Editing a minibinder against an anti-sigma factor antagonist

The binder covered an exposed strand edge, the helices and loops beside it, and a neighbouring helical face of its target, an anti-sigma factor antagonist from Rubrobacteraceae. The 79-residue starting design paired its second strand with that edge and laid a loop and two helices over the adjoining surface. All structures and binding outcomes here were computed, not measured.

Target sequence: MDLHTAPKFQGAVERAAENESVGAVVVDLEEVAFMDSTALSSLMRSKDTLDQRGISLRLAAPSRAVERIFSVTGFQDYFDIFPSREAAIPA

Starting binder: SEPPGVEVEELPDGTVVIRIKSPGFNPPFPPDQFFYARELLERLKERLRTATDEEDRRIIIDLIRSYERSRRLAARAQQ

The two are predicted to dock like this:
Amino acid sequence: MDLHTAPKFQGAVERAAENESVGAVVVDLEEVAFMDSTALSSLMRSKDTLDQRGISLRLAAPSRAVERIFSVTGFQDYFDIFPSREAAIPA
Amino acid sequence: SEPPGVEVEELPDGTVVIRIKSPGFNPPFPPDQFFYARELLERLKERLRTATDEEDRRIIIDLIRSYERSRRLAARAQQ
């Protein structure tokens, strides 16, 4: 097994995907000031993994800079994006 | 030791909250994500073709360069 396993984010998504009682994964971006292409592709992979198990991926609290990245790339149409963690948690 | 890059909270309603604990969200580029990386690159190239705002163009160019850097790092890790 590769000891350079992806950062704890990917492992957390995979653990959530294996848990049958999980219906939603919220990625809280409140502390994130910038993103690169690795982050975007990891989010795309996470959405695909979770979709295969019927689990919704939700993104919460992006900063203005991160919102600009989603707008410029058109990813606001691909991801479910919410202004806060509270808004992203299913009712 | 270095704090982890995420915090995970499991809520009773079946929601898992993964909080990114770093101002930069830039996980490593694992090799098995090449399909997603290529789809992203094609989207970036298309958006760059039509973008006129200088800041938008800079953001797109920086993302393309980030992709190229991640590809080089992934290639070296497989040596």

Each variant was made from the incumbent, the best design up to that point. Edited residues always belong to the binder, and the partners they touch belong to the target.

1. The first variant combined E9→Q, I20→S and L40→P. E9 had formed a salt bridge with target R85, strand residue I20 had rested on F9, V27 and V32, and L40 in helix 1 had met target S37, L40 and F75. In simulations, the variant was predicted to bind far less favorably than the incumbent. Q9 lost the bridge, S20 only grazed the target, and P40 lay against M44 and F75. Lost hydrophobic burial and a helix strained by proline were both plausible causes.

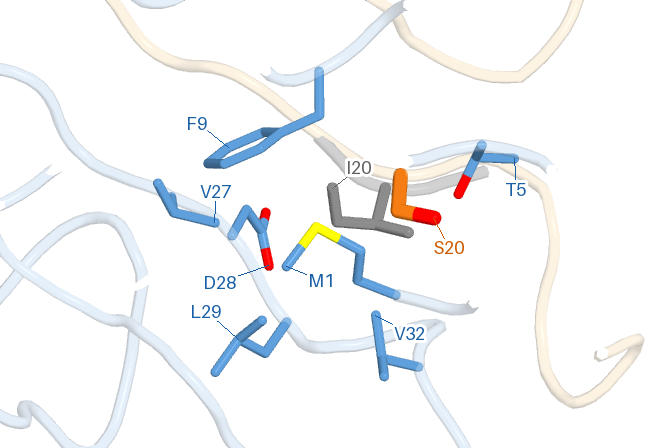
I20→S near target F9, V27 and V32, with the old side chain gray, the new one orange and target residues blue. The close-ups each come from a single predicted structure, whose polar contacts are dashed; the text counts only contacts that most of the models share.

2. Next came E10→D, L40→M and I59→G. E10 had brushed target N19, L40 had its original partners, and I59 in helix 2 had leaned on R68 and V72. For these edits, predicted binding was lower. M40 kept target L40 and F75, but D10 and G59 had no lasting contact. Glycine may have both removed packing and loosened the helix.

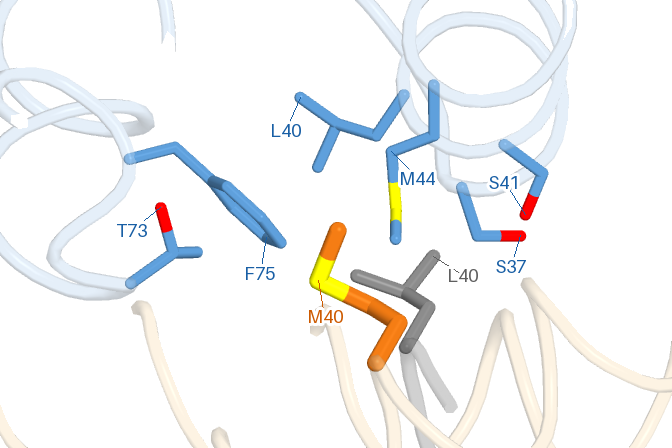
L40→M beside target S37, L40 and F75.

3. I20→N replaced the side chain nestled against target F9, V27 and V32, while L44→A shortened one that scarcely reached T73. Against the incumbent, the variant was predicted to be a poorer binder. N20 kept only V32, losing the backbone hydrogen bond to D28, and A44 was out of contact. A polar amide probably suited this greasy site poorly.

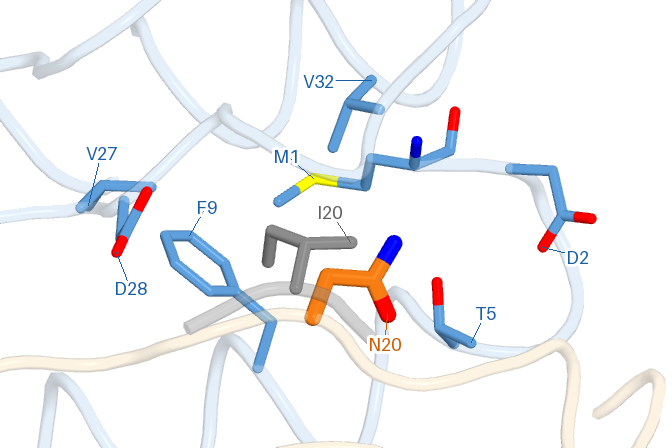
I20→N near target F9, V27, D28 and V32.

4. The edits were L11→Q, A37→P and L40→A. L11 had covered target I89, A37 had skimmed S41, and L40 had touched S37, L40 and F75. What followed was a predicted impairment of binding. Q11 hardly reached I89, P37 met M44, and A40 retained only F75. Thinner nonpolar packing or another helical proline could explain it.

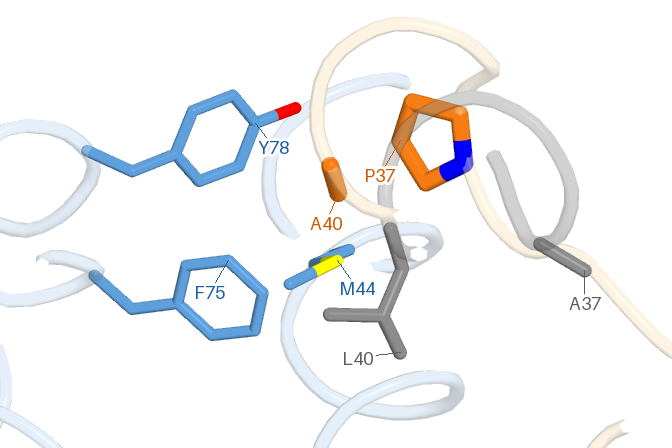
L40→A and A37→P near target M44, F75 and Y78, with the old binder overlaid on the new pose.

5. E9→Y removed the charge paired with target R85, and I60→Q altered a helix 2 residue resting on V72. It seemed that modelled affinity ended up lower. Y9 hydrogen-bonded to R85, and Q60 stayed on V72 and bonded to its backbone. These bonds apparently did not repay the loss of a salt bridge and a hydrophobic side chain.

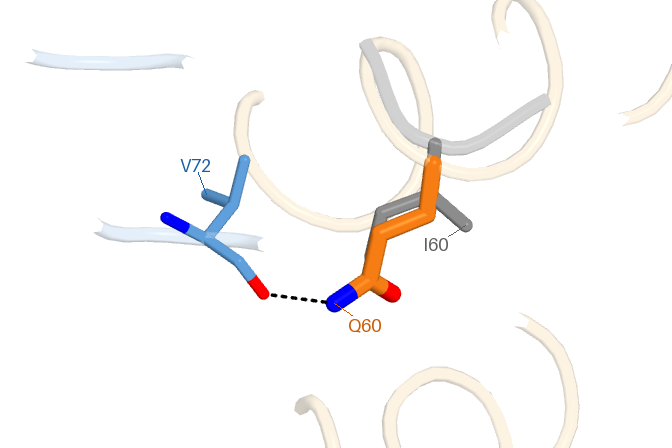
I60→Q beside target V72.

6. R19→H came with S66→N. R19 had formed salt bridges with target D28, E30 and E31, and S66 had hydrogen-bonded to S37. The pair was worth a look because it hardly moved predicted binding, and the incumbent stayed. H19 held only D28, whereas N66 bonded to both the side chain and backbone of S37 and touched D36. Either the bridges mattered little or N66 offset their loss.

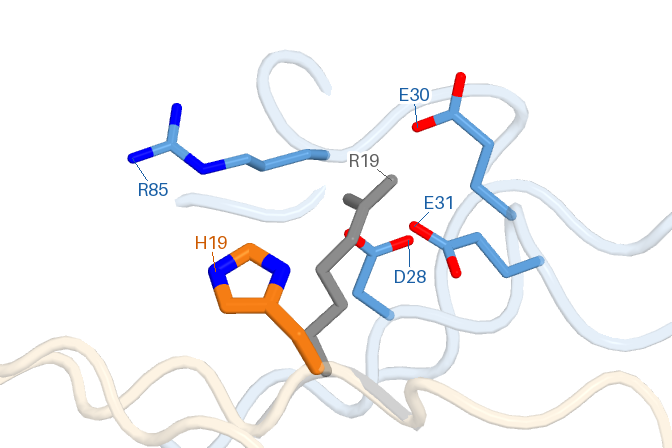
R19→H among target D28, E30, E31 and R85.

7. This variant carried K21→V, F25→G and Q33→L. K21 had paired with target E31, loop residue F25 had sat among F9, V32, M35, A39 and L43, and Q33 had touched R45. In the simulated complex, the variant was predicted to bind about as favorably as the incumbent, which was retained. L33 still met R45, but V21 and G25 made only glancing contacts. The contacts did not explain why losing so much packing cost so little.

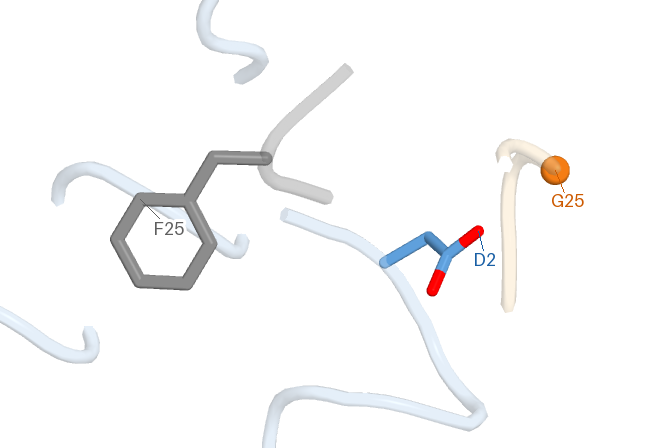
F25→G near target D2, with the old binder overlaid on the new pose.

8. P3→Y, D32→S and S66→N were tried together. P3 had no regular partner, D32 had a salt bridge with target R45, and S66 had bonded to S37. Predicted binding was higher, and all three edits entered the incumbent. Y3 reached K8, S32 hydrogen-bonded to R45, and N66 again engaged D36 and S37. Any of these may have helped, although N66 had brought no net gain alongside H19.

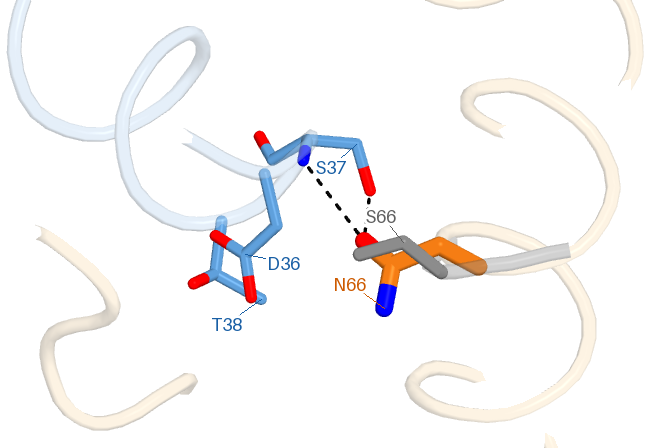
S66→N beside target D36, S37 and T38.

9. F25→L, S32→P and L44→A changed the ring lying among target F9, V32, M35, A39 and L43, the serine bonded to R45, and the leucine grazing T73. The result was predicted to be a much poorer binder than the incumbent. L25 kept F9, A39 and L43, while P32 and A44 had no stable contacts. Since glycine had been tolerated at 25, the helix 1 edits were at least as suspect.

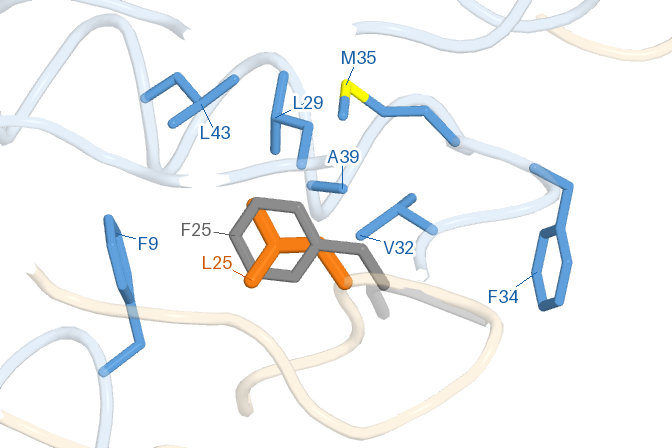
F25→L among target F9, V32, M35, A39 and L43.

10. E9→D shortened the partner of target R85, and I18→K put a charge in the strand where isoleucine had lain against F9, A12, V13 and V25. A large impairment of predicted binding followed. D9 lost the bridge, and K18 moved to A16, its backbone now pairing with A24 and V26 instead of V26 and D28. The cost of burying lysine may have displaced the strand.

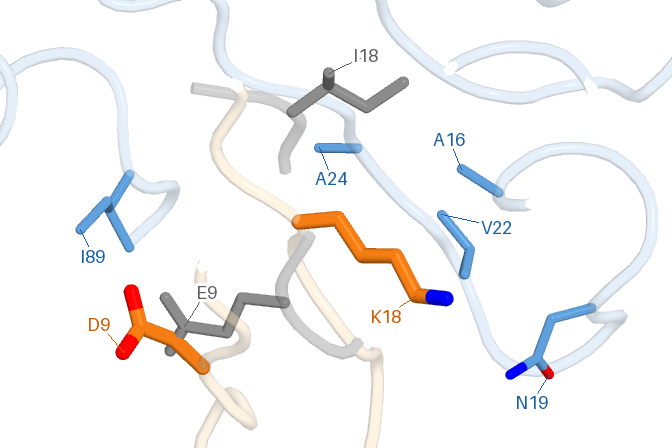
I18→K and E9→D near target A16, V22, A24 and I89, with the old binder overlaid on the new pose.

11. The edits were V6→G, F25→W and Q33→L. V6 had contacted target P7, K8 and F9, F25 had occupied its hydrophobic pocket, and Q33 had touched S42 and R45. Computed affinity seemed to stay about where it was, so the incumbent stood. G6 lost contact, W25 merely brushed D36 and T38, and L33 lay on S41 and R45. L33 may have compensated, here and in variant 7, but it was never tested alone.

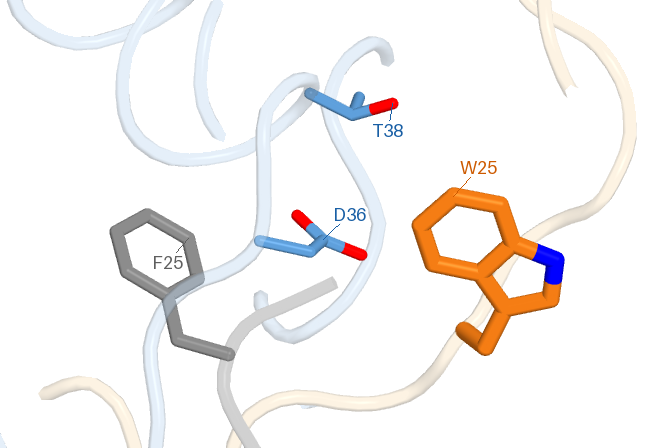
F25→W near target D36 and T38, with the old binder overlaid on the new pose.

12. E2→M, Y3→F and V6→S reworked the N-terminal end, where E2 had been free, Y3 had touched target K8, and V6 had met P7, K8 and F9. Notably, predicted binding barely shifted, and nothing was carried forward. M2 remained free, F3 grazed target L3, and S6 hydrogen-bonded to the backbone of P7. This end appeared to be forgiving.

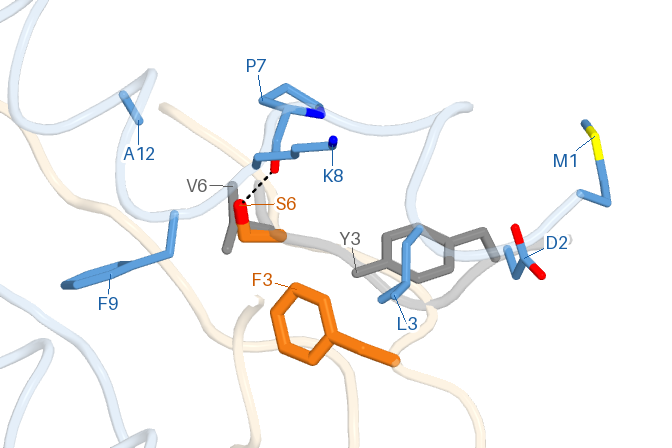
V6→S and Y3→F near target L3, P7, K8 and F9.

13. G24→T changed a loop residue in faint contact with target F34, and Q33→L replaced a glutamine that had touched R45 and hydrogen-bonded to S42. In simulations, the variant was predicted to bind more favorably, and it became the incumbent. T24 still only skimmed F34, and L33 rested on S42 and R45. Leucine may have suited the aliphatic stem of R45, or threonine may have steadied the loop; the contacts did not settle which.

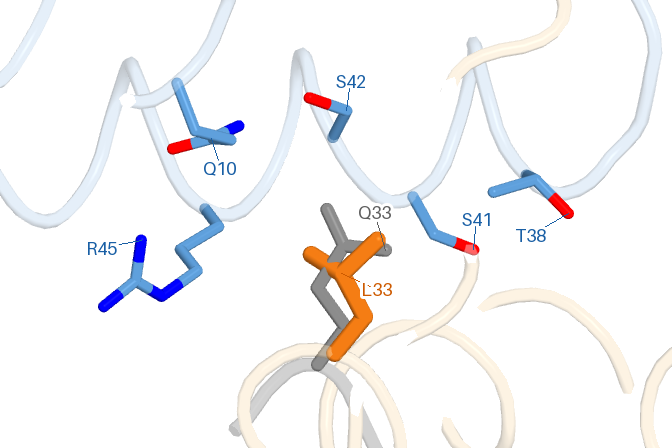
Q33→L beside target S41, S42 and R45.

14. I18→Q was paired with L63→A. I18 had sat against target F9, A12, V13 and V25, and L63 in helix 2 against D36, S37 and L40. Predicted binding was far lower. Q18 preserved the strand pairing and bonded to the backbone of A12 but lost F9, while A63 scarcely reached S37. Both edits gave up hydrophobic burial, the likely cost.

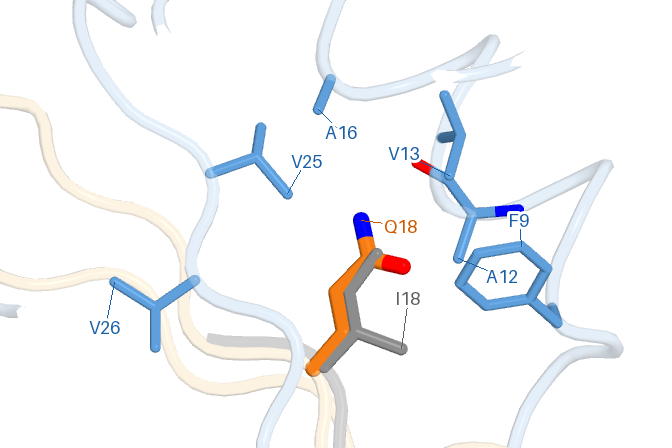
I18→Q among target F9, A12, V13 and V25.

15. This variant joined I20→P, K21→V and Y36→P. I20 had bonded to the backbone of target D28 and touched F9, V27 and V32, while K21 had paired with E31. Y36 in helix 1 had spanned S41, M44 and R45 and hydrogen-bonded to D48. Against the incumbent, the variant was predicted to be a far poorer binder. P20 kept only V32, V21 lost the bridge, and P36 had just a backbone bond to R45. Proline lacks the backbone NH that strands and helices rely on, making those two edits the likelier causes.

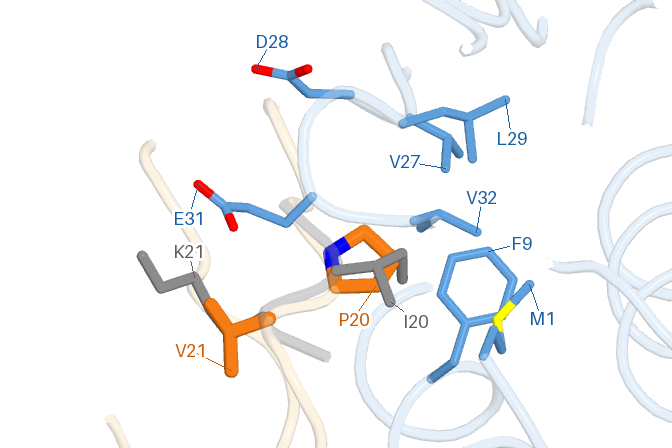
I20→P and K21→V near target F9, D28, E31 and V32.

16. Y36→P returned with P23→R. Y36 had stretched from target S41 to D48, and loop residue P23 had made backbone hydrogen bonds with A33 and F34. What followed was an impairment of modelled binding. R23 preserved those bonds, whereas P36 only grazed M44 and R45, pointing to the lost tyrosine as the more probable cause.

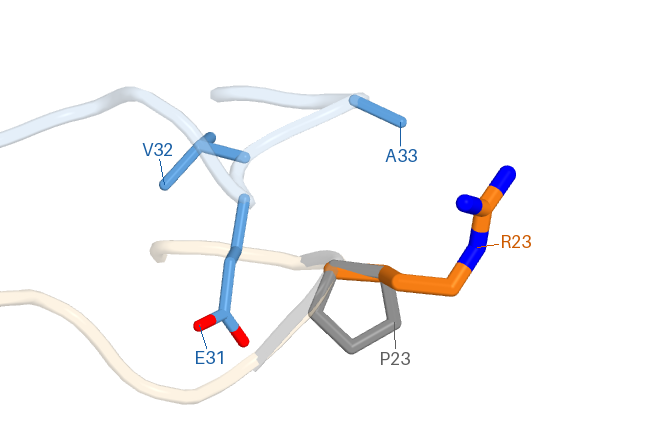
P23→R beside target E31, V32 and A33.

17. G5→P and P27→V altered two loops. G5 had no consistent partner, and P27 had touched target T38 and A39. It appeared that the edits left predicted affinity higher, and both joined the incumbent. P5 brushed P7 and K8, while V27 reached F9, Q10, T38 and S42 and made a backbone hydrogen bond to T38. Valine's wider contact offered a likely explanation, though P5 may have stiffened its loop.

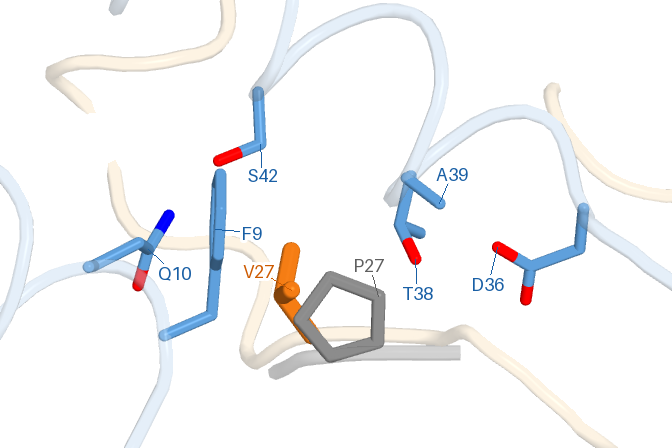
P27→V among target F9, Q10, T38 and S42.

18. The edits were F25→L, L40→D and L44→A. F25 had filled its pocket, now including target L29; L40 had met S37, L40 and F75; and L44 had skimmed T73. The combination merited a look because it severely impaired predicted binding. L25 kept its backbone bonds and packing on M35 and A39, while D40 and A44 lost contact. A carboxylate facing a nonpolar patch was probably costly, and A44, present only in losing variants, may have weakened the binder's own fold.

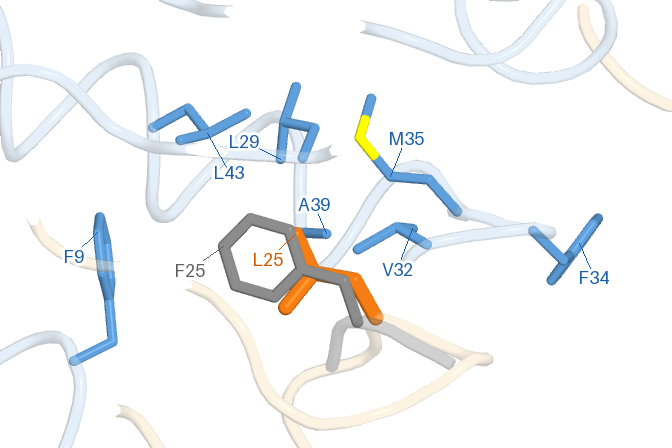
F25→L among target F9, L29, M35, A39 and L43.

19. F25→H replaced the ring in the pocket beside target F9, and L63→G removed the side chain resting on D36, S37 and L40. The simulated variant was predicted to bind far less favorably than the incumbent. Neither new residue held a contact. Because other variants had vacated the pocket without net loss, the missing leucine and a less stable helix 2 seemed the likelier explanation.

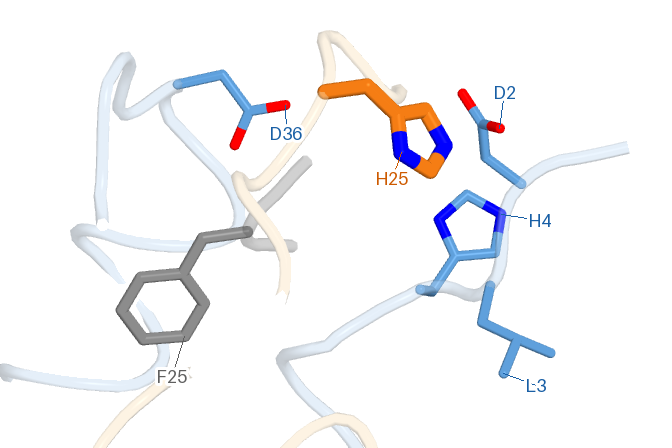
F25→H near target D2, L3, H4 and D36, with the old binder overlaid on the new pose.

The best design overall was variant 17, carrying P3→Y, G5→P, G24→T, P27→V, D32→S, Q33→L and S66→N. It was predicted to bind far better than the start, with a confidently modelled interface.

Final binder: SEYPPVEVEELPDGTVVIRIKSPTFNVPFPPSLFFYARELLERLKERLRTATDEEDRRIIIDLIRNYERSRRLAARAQQ

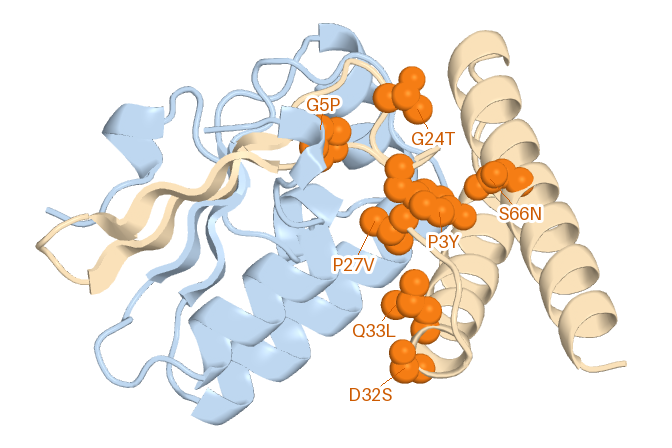
The final complex, with the target pale blue, the binder pale orange and the side chains that differ from the start as orange spheres.

Because edits always came in groups, the lessons for single positions remained inferences. The predictions favored a binder strand paired with the target's edge from G23 to D28, with branched hydrophobic residues at binder positions 18 and 20 facing target F9 and its neighbours, and glutamate at 9 reaching R85. On the helices, they favored binder L40 and L63 around target L40, tyrosine at 36 reaching D48, and isoleucines at 59 and 60 over V72. Binder V27 by target T38, L33 and S32 by R45, and N66 by S37 all arrived with predicted gains. The binder's N-terminal end, R19 and K21 looked more negotiable, as did F25 despite its extensive packing. The models argued against polar or charged residues at the hydrophobic anchors, trimming those anchors to alanine or glycine, and proline in the pairing strand or helix 1.